# Substitutions in a minibinder against a DUF2867 domain protein

The surface covered by this binder is a largely hydrophobic patch of helices on a DUF2867 domain-containing protein from Alphaproteobacteria, where aromatic rings lie among leucines, isoleucines and alanines. The 69-residue minibinder faced it with its first and third helices. All structures here were predicted, and each verdict on binding was computed from them rather than measured.

Target sequence: MTRTVKTELPRHSLLHSYIQEGDFVDCYKCATTLSVDTAAARAMAFPFWAGWLLRLRNILVAPLGLTKEVPEGDKIGPFPIDQRNEQEIILGFDDSHLNFRISILTTGTEAYCATWVRRNNWLGRIYLAAIMPFHILIVRNAVSQIWRPDSKHP

Starting binder sequence: SEAEEEAKRQEWKAVVEDYRKYFTSEKEFQEMANTLMAVYEKYKGEGLVFAETKMMEAALLILLKKGLQ

Here is the predicted structure of the unmutated complex.
């Protein structure tokens, strides 16, 4: 059941500071009263994120013969926290091919899940093109975990 | 069930349609689409995440080859 709505990035989102002309940005929202911490935890808790992340790492480095590690630090799911405040958590990291961030932002009545990607080279452009259609499904799944009824408290 | 599997297959067909914009040749696009759907059919029994990952790997290889031409 789709309660997820494609929308624009909220004006107060910290993600705006990352965005430059030509970068990829999308944003999806749902109704929720969850805190930003609970919303982010739900969005990132899918078991397939871990398996998908391992596959994504292999895809990113396999053509170049390089191994990249996810940066150390506090994480939600497989992604390190880059910035946060009371209403928004920004996850993600920079890579030689792509820089990316995922923003989880809550307003008390809604949650927003936004993705920002900067393509750093030709391989990054091709990589993003290849994964973009699948990214939409991943984001919809993540947001669907946020909007489900919270009759079951964490 | 066959209905749930058909619904999922249609969802994947919609995802694959997004790649059309990278091709000027309908034949080349259909070759990619057929390849990706064959990958889905081959791996769907091993779980959706695994099948998705294999489809993304195939898409990357196809677009890398196209971009190098």
């Amino acid at each position: 059941m789709t309660r997820t709505v494609k929308t624009e990035l909220p004006r107060h989102s910290l993600l705006h500071s990352y965005i430059q002309e030509g970068d990829f940005v999308d944003c999806y929202k749902c109704a929720t009263t969850l805190s930003v911490d609970t919303a982010a935890a739900r969005a990132m808790a899918f078991p397939f994120w871990a398996g998908w992340l391992l596959r994504l790492r292999n895809i990113l480095v396999a053509p170049l013969g390089l191994t990249k590690e996810v940066p150390e630090g506090d994480k939600i799911g497989p992604f390190p926290i880059d910035q946060r405040n009371e209403q928004e958590i920004i996850l993600g990291f920079d890579d030689s091919h792509l820089n990316f961030r995922i923003s989880i932002l809550t307003t008390g009545t809604e949650a927003y899940c936004a993705t920002w990607v900067r393509r750093n080279n030709w391989l990054g452009r091709i990589y993003l093109a290849a994964i973009m259609p699948f990214h939409i499904l991943i984001v919809r799944n993540a947001v669907s975990q946020i909007w489900r009824p919270d009759s079951k408290h964490p | 069930s066959e209905a749930e599997e058909e619904a999922k297959r249609q969802e994947w067909k919609a995802v694959v349609e997004d790649y059309r914009k990278y091709f000027t040749s309908e034949k080349e696009f259909q070759e990619m689409a057929n390849t990706l759907m064959a990958v889905y059919e081959k791996y769907k029994g091993e779980g959706l995440v695994f099948a998705e990952t294999k489809m993304m790997e195939a898409a990357l290889l196809i677009l890398l080859k196209k971009g190098l031409q």

Each variant was built on the running best, initially the starting design. Residues belong to the binder unless assigned to the target.

1. The first variant had phenylalanine in place of Glu11, a first-helix residue resting on the target's Leu137. Judged against the running best, it conferred diminished predicted binding. No reliable pose emerged, but a rigid ring may have fitted this spot poorly.

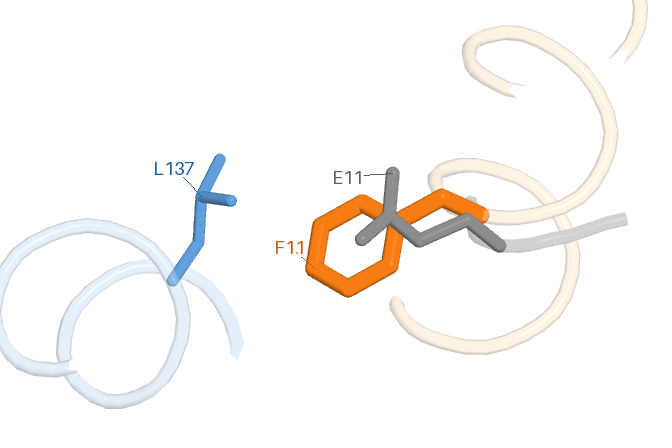
Phenylalanine in place of Glu11 beside the target's Leu137, with the old side chain gray, the new one orange and target residues blue. These views use one predicted model apiece and draw its polar contacts as dashes; some don't hold up in repeat predictions, and the text doesn't count them.

2. Methionine went in place of Thr53, which only grazed the target's Trp52 from the third helix. In a word, the prediction was better, and this became the running best. Met53 packed against the target's Phe48, Trp49 and Trp52, with a backbone hydrogen bond to the last, while Leu60 lost contact with the target's Tyr127. The long, flexible side chain probably reached into an aromatic cluster that threonine could not fill.

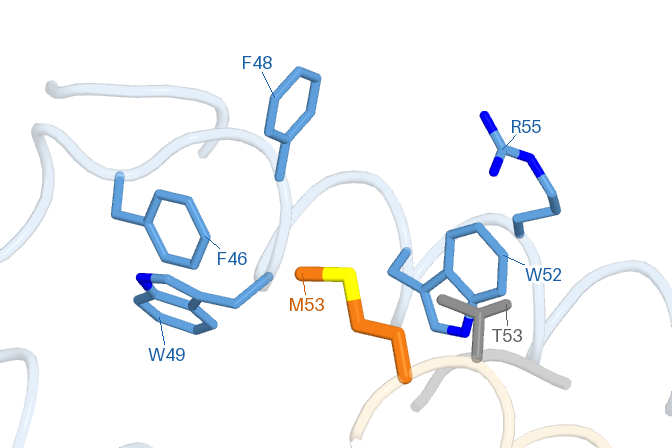
Methionine in place of Thr53, with the target's Phe48, Trp49 and Trp52.

3. Tryptophan was tried in place of Glu57, which lay against the target's Trp52, Leu56 and Ile59. The call was that predicted binding fell steeply. The complex could not be modelled with confidence; perhaps a space suited to a slender side chain could not take an indole ring.

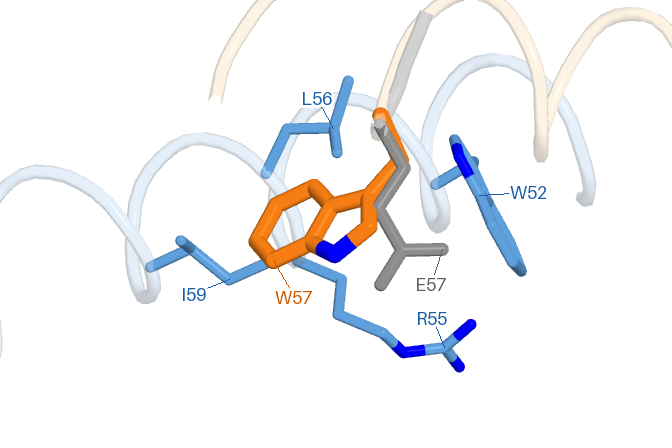
Tryptophan in place of Glu57, overlaid on the earlier pose with the target's Trp52, Leu56 and Ile59.

4. Next came methionine in place of Trp12, whose ring met the target's Phe134 and Leu137. Against the running best, it improved predicted binding and was carried forward with Met53. Met12 only brushed those same residues, so the contacts do not explain the gain.

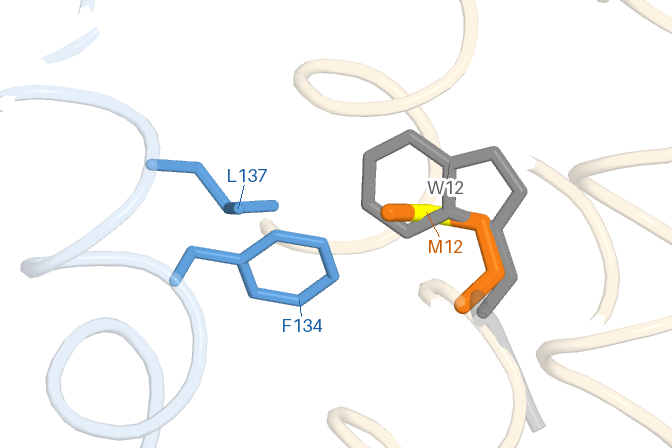
Methionine in place of Trp12, with the target's Phe134 and Leu137.

5. Glutamate stood in place of Val49, which touched the target's Phe46 and Phe48 from early in the third helix. The prediction, in short, was far worse. No dependable pose was found, and holding a charge against aromatic rings may have been costly.

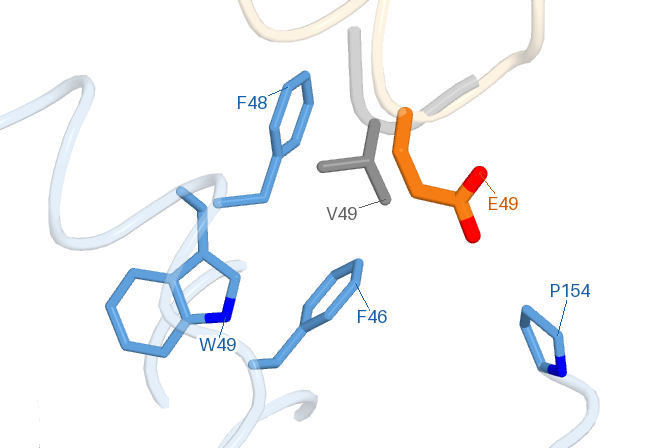
Glutamate in place of Val49, overlaid on the earlier pose with the target's Phe46 and Phe48.

6. This variant combined histidine in place of Glu11, tryptophan in place of Tyr19 and methionine in place of Val49. On the target, Glu11 had touched Leu137, and Val49 had touched Phe46 and Phe48. Tyr19 had covered the target's Ala130, Pro133 and Phe134, hydrogen-bonding to the alanine's backbone. The call was for sharply lower predicted binding. With the pose uncertain, loss of that hydrogen bond was plausible, but no single substitution could be blamed.

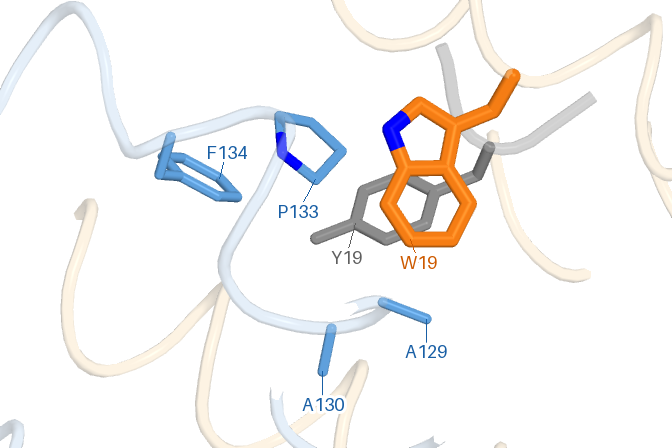
Tryptophan in place of Tyr19, overlaid on the earlier pose with the target's Ala130, Pro133 and Phe134.

7. Methionine in place of Tyr22 came with isoleucine in place of both Leu48 and Leu64. Tyr22 had met the target's Ala129, Leu64 had met the target's Leu60 and Ile126, and Leu48 had no consistent partner. Relative to the running best, the set greatly diminished predicted binding and gave no trustworthy pose. Isoleucine branches close to the backbone and may have suited the third helix less well than leucine.

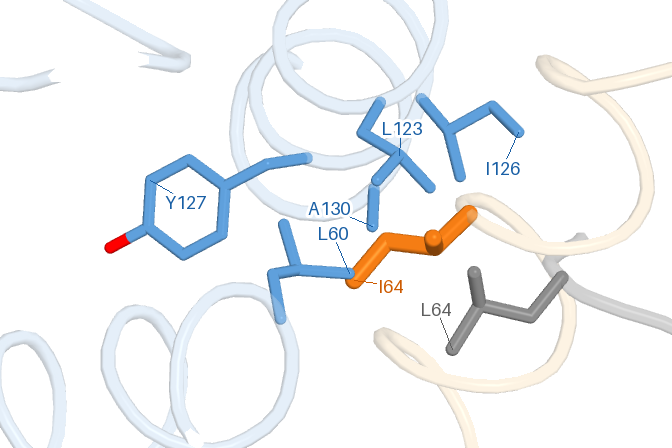
Isoleucine in place of Leu64, overlaid on the earlier pose with the target's Leu60 and Ile126.

8. Lysine went in place of Tyr22, leucine in place of Glu52 and glycine in place of Met53. The old residues had touched, respectively, the target's Ala129, its Phe134 and its cluster of Phe48, Trp49 and Trp52. Put briefly, the prediction was much worse. New contacts could not be assigned, though glycine would remove the methionine's packing and could loosen the helix.

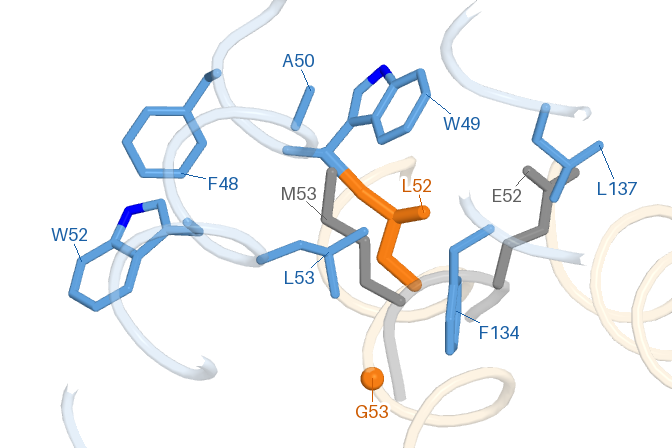
Leucine in place of Glu52 and glycine in place of Met53, with the target's Phe48, Trp49, Trp52 and Phe134.

9. Glutamine was put in place of Asp18, which leaned on the target's Pro133 from the first helix. The call was that predicted binding stayed about flat, and the substitution was not kept. Gln18 touched the same proline, suggesting that the negative charge mattered little.

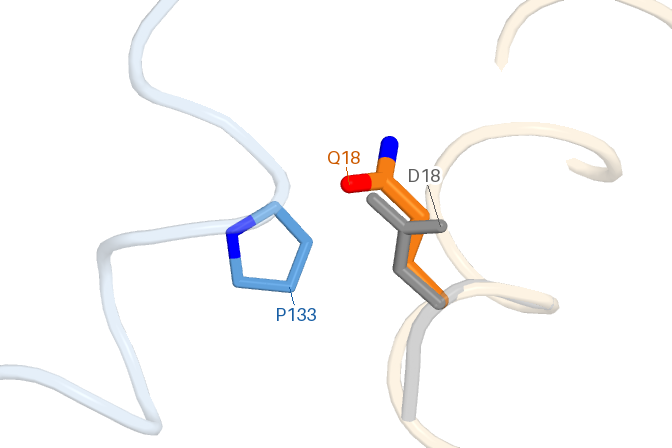
Glutamine in place of Asp18, with the target's Pro133.

10. Lysine in place of Val15 joined tyrosine in place of Leu60 and valine in place of Leu63. Val15 had contacted the target's Pro133 and Phe134, Leu60 its Leu56 and Ala130, and Leu63 its Ala129 and Ala130. Judged against the running best, the three conferred far weaker predicted binding. The binder could not be placed reliably; added charge and altered shapes probably disrupted the hydrophobic center of the interface.

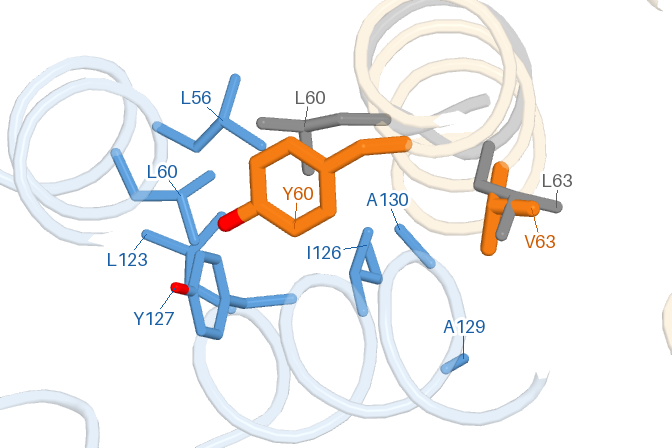
Tyrosine in place of Leu60 and valine in place of Leu63, overlaid on the earlier pose with the target's Leu56, Ala129 and Ala130.

11. This variant had valine in place of Tyr19, tryptophan in place of Glu52 and isoleucine in place of Glu57. Tyr19 had hydrogen-bonded to the target's Ala130, Glu52 had touched its Phe134, and Glu57 its Trp52 and Leu56. Summed up, the prediction was far worse, with no clear pose. Valine cannot supply tyrosine's hydrogen bond, although either companion might also have hurt.

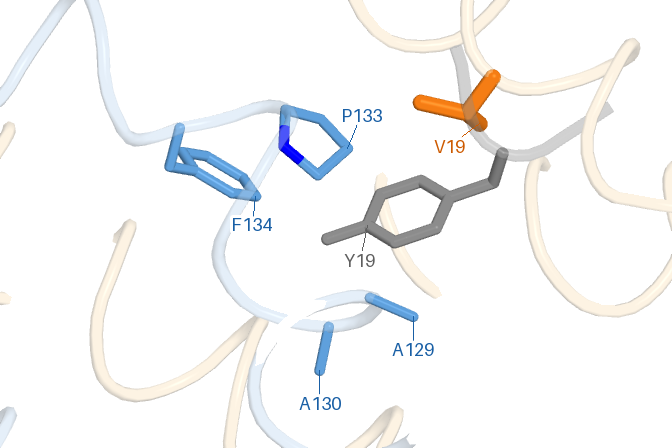
Valine in place of Tyr19, overlaid on the earlier pose with the target's Ala130, Pro133 and Phe134.

12. Leucine was tried in place of Glu11, still next to the target's Leu137. Here the call was essentially level predicted binding, so glutamate stayed. Leu11 kept the same contact. Together with the phenylalanine variant, this suggested that extra hydrophobicity earned nothing here.

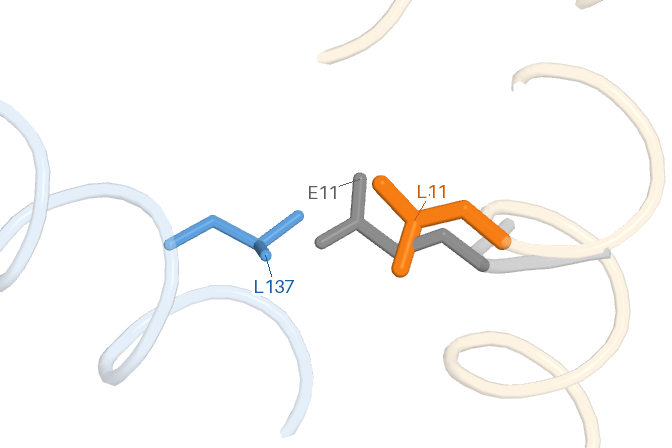
Leucine in place of Glu11, with the target's Leu137.

13. Tryptophan went in place of Met55, a third-helix neighbor of the target's Phe134. Compared with the running best, it conferred greatly diminished predicted binding. No convincing pose remained, and the double ring was probably too bulky for the space.

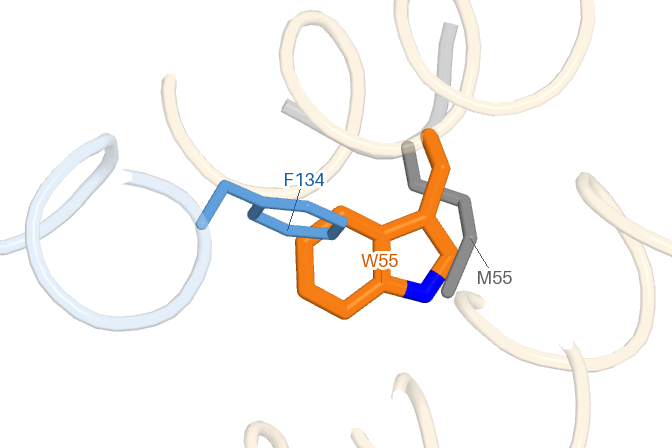
Tryptophan in place of Met55, overlaid on the earlier pose with the target's Phe134.

14. Further along that helix came tryptophan in place of Leu63, which sat over the target's Ala129 and Ala130. The short verdict on predicted binding was much worse. The new contacts were unresolved, but alanines let helices approach closely, likely leaving little room for a large ring.

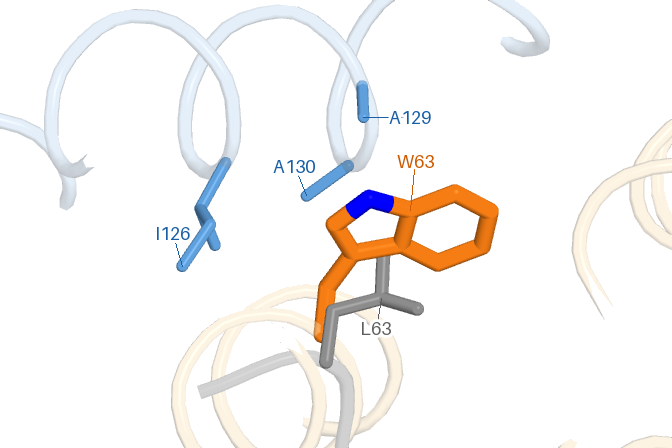
Tryptophan in place of Leu63, overlaid on the earlier pose with the target's Ile126, Ala129 and Ala130.

15. Aspartate in place of Glu52 accompanied phenylalanine in place of Met55 and glutamine in place of Met56. All three old residues had touched the target's Phe134, and Met56 also its Ile131 and Ile138. The call was a large drop in predicted binding, without a dependable pose. Burying a polar amide was one possible cause, though its effect was not isolated.

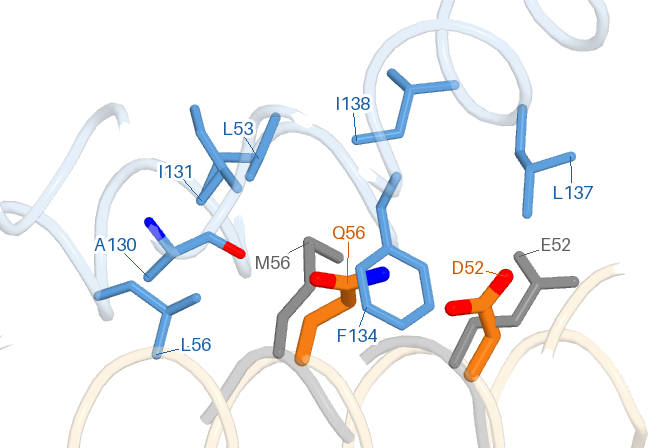
Glutamine in place of Met56 and aspartate in place of Glu52, overlaid on the earlier pose with the target's Ile131, Phe134 and Ile138.

16. Glutamine in place of Asp18 returned, with tryptophan in place of Tyr22 and alanine in place of Gly67. Asp18 had touched the target's Pro133 and Tyr22 its Ala129, while Gly67 had scarcely reached its Ile126. Judged against the running best, the trio improved predicted binding, and all three were carried forward. Gln18 and Trp22 kept the old partners, and Ala67 settled against the target's Ile126 as Leu64 lost that contact. Since Gln18 alone had been neutral, the gain may have come from the broader ring, the helix-favoring alanine or the combination.

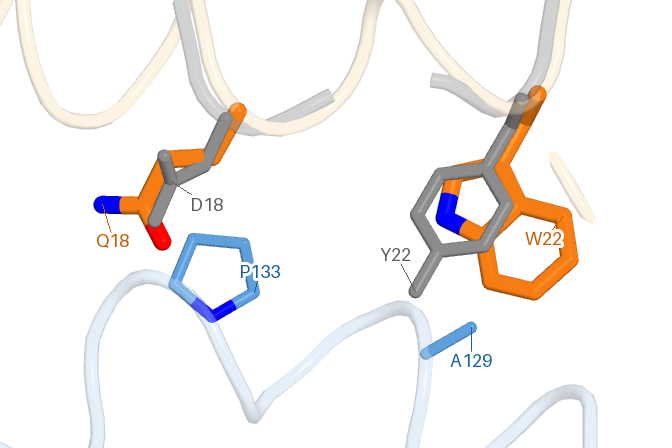
Glutamine in place of Asp18 and tryptophan in place of Tyr22, with the target's Ala129 and Pro133.

17. Leucine went in place of Val15, Gln18 and Met55, which between them had covered the target's Pro133 and Phe134. In a word, the prediction was worse. Each leucine retained its predecessor's partners, and Ala67 also reached the target's Trp122, so the contacts left the decline unexplained.

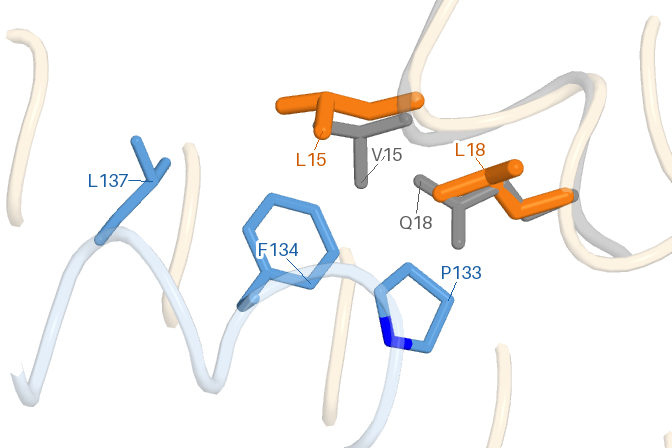
Leucine in place of Val15 and Gln18, with the target's Pro133, Phe134 and Leu137.

18. Alanine was put in place of Leu60, which spanned the target's Leu56 and Ala130. The call was that predicted binding went far down. Ala60 only skimmed those residues and the target's Ile131. Glu52 shifted from the target's Phe134 to its Leu137 and Ile138, and Val49 reached its Asn141. Met53 lost its backbone hydrogen bond, and Leu63 left the target's Ala129. Removing a central side chain apparently unsettled the helix along its length.

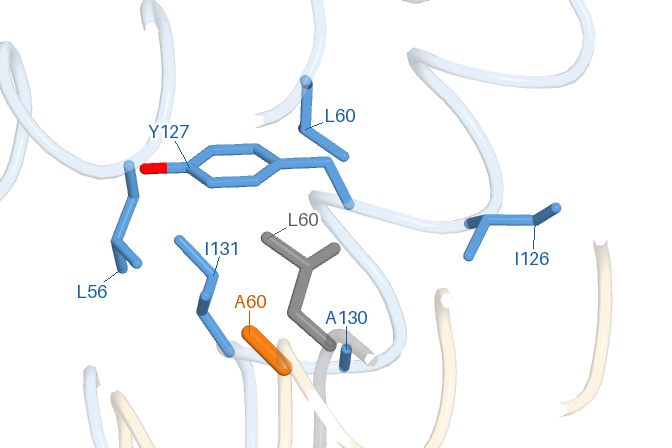
Alanine in place of Leu60, with the target's Leu56, Ala130 and Ile131.

19. Glutamate in place of both Ala3 and Val49 came with asparagine in place of Trp22. Trp22 had rested on the target's Ala129, while the other two had no lasting target contact in the running best. Against that design, the set conferred diminished predicted binding. Glu3 found no steady partner, Asn22 hardly reached the target's Ala129, and Glu49 met its Phe48. Leu60 regained the target's Tyr127, while Leu64 lost the target's Leu60. Reduced packing at position 22 or charge at position 49 may have been responsible.

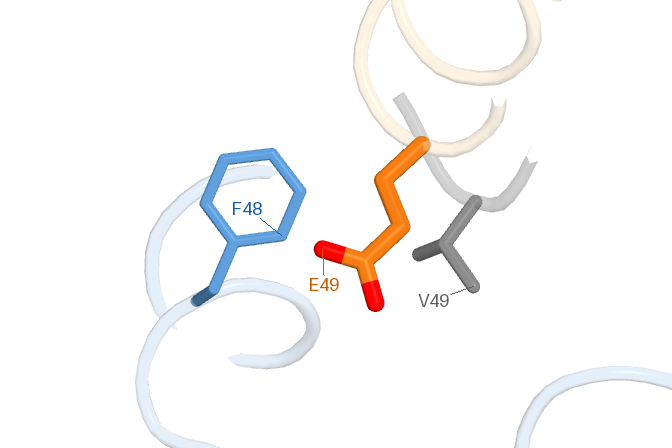
Glutamate in place of Val49, with the target's Phe48.

The overall best was variant 16, carrying Met12, Gln18, Trp22, Met53 and Ala67. Its predicted binding was far better than that of the start, and its interface was modelled with confidence.

Final binder sequence: SEAEEEAKRQEMKAVVEQYRKWFTSEKEFQEMANTLMAVYEKYKGEGLVFAEMKMMEAALLILLKKALQ

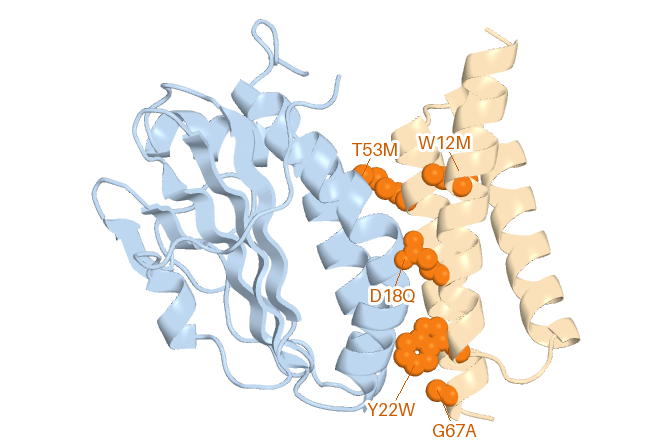
The whole final complex, with the target pale blue, the binder pale orange and side chains that differ from the start as orange spheres.

The predictions favored close, mostly hydrophobic packing from both helices. On the third, that meant a long, flexible Met53 against the target's Phe48, Trp49 and Trp52, methionines at 55 and 56 beside its Phe134, and leucines at 60 and 63 over its Ala130. On the first, Val15 and Tyr19 covered the target's Pro133 and Phe134, with the tyrosine adding a hydrogen bond, though neither was varied alone. Methionine was preferred to tryptophan at 12, Trp22 and Ala67 were favored as part of a set, and positions 11 and 18 tolerated some change. The predictions argued against phenylalanine at 11, tryptophan at 55, 57 or 63, negative charge at 49, and shrinking the side chain at 60.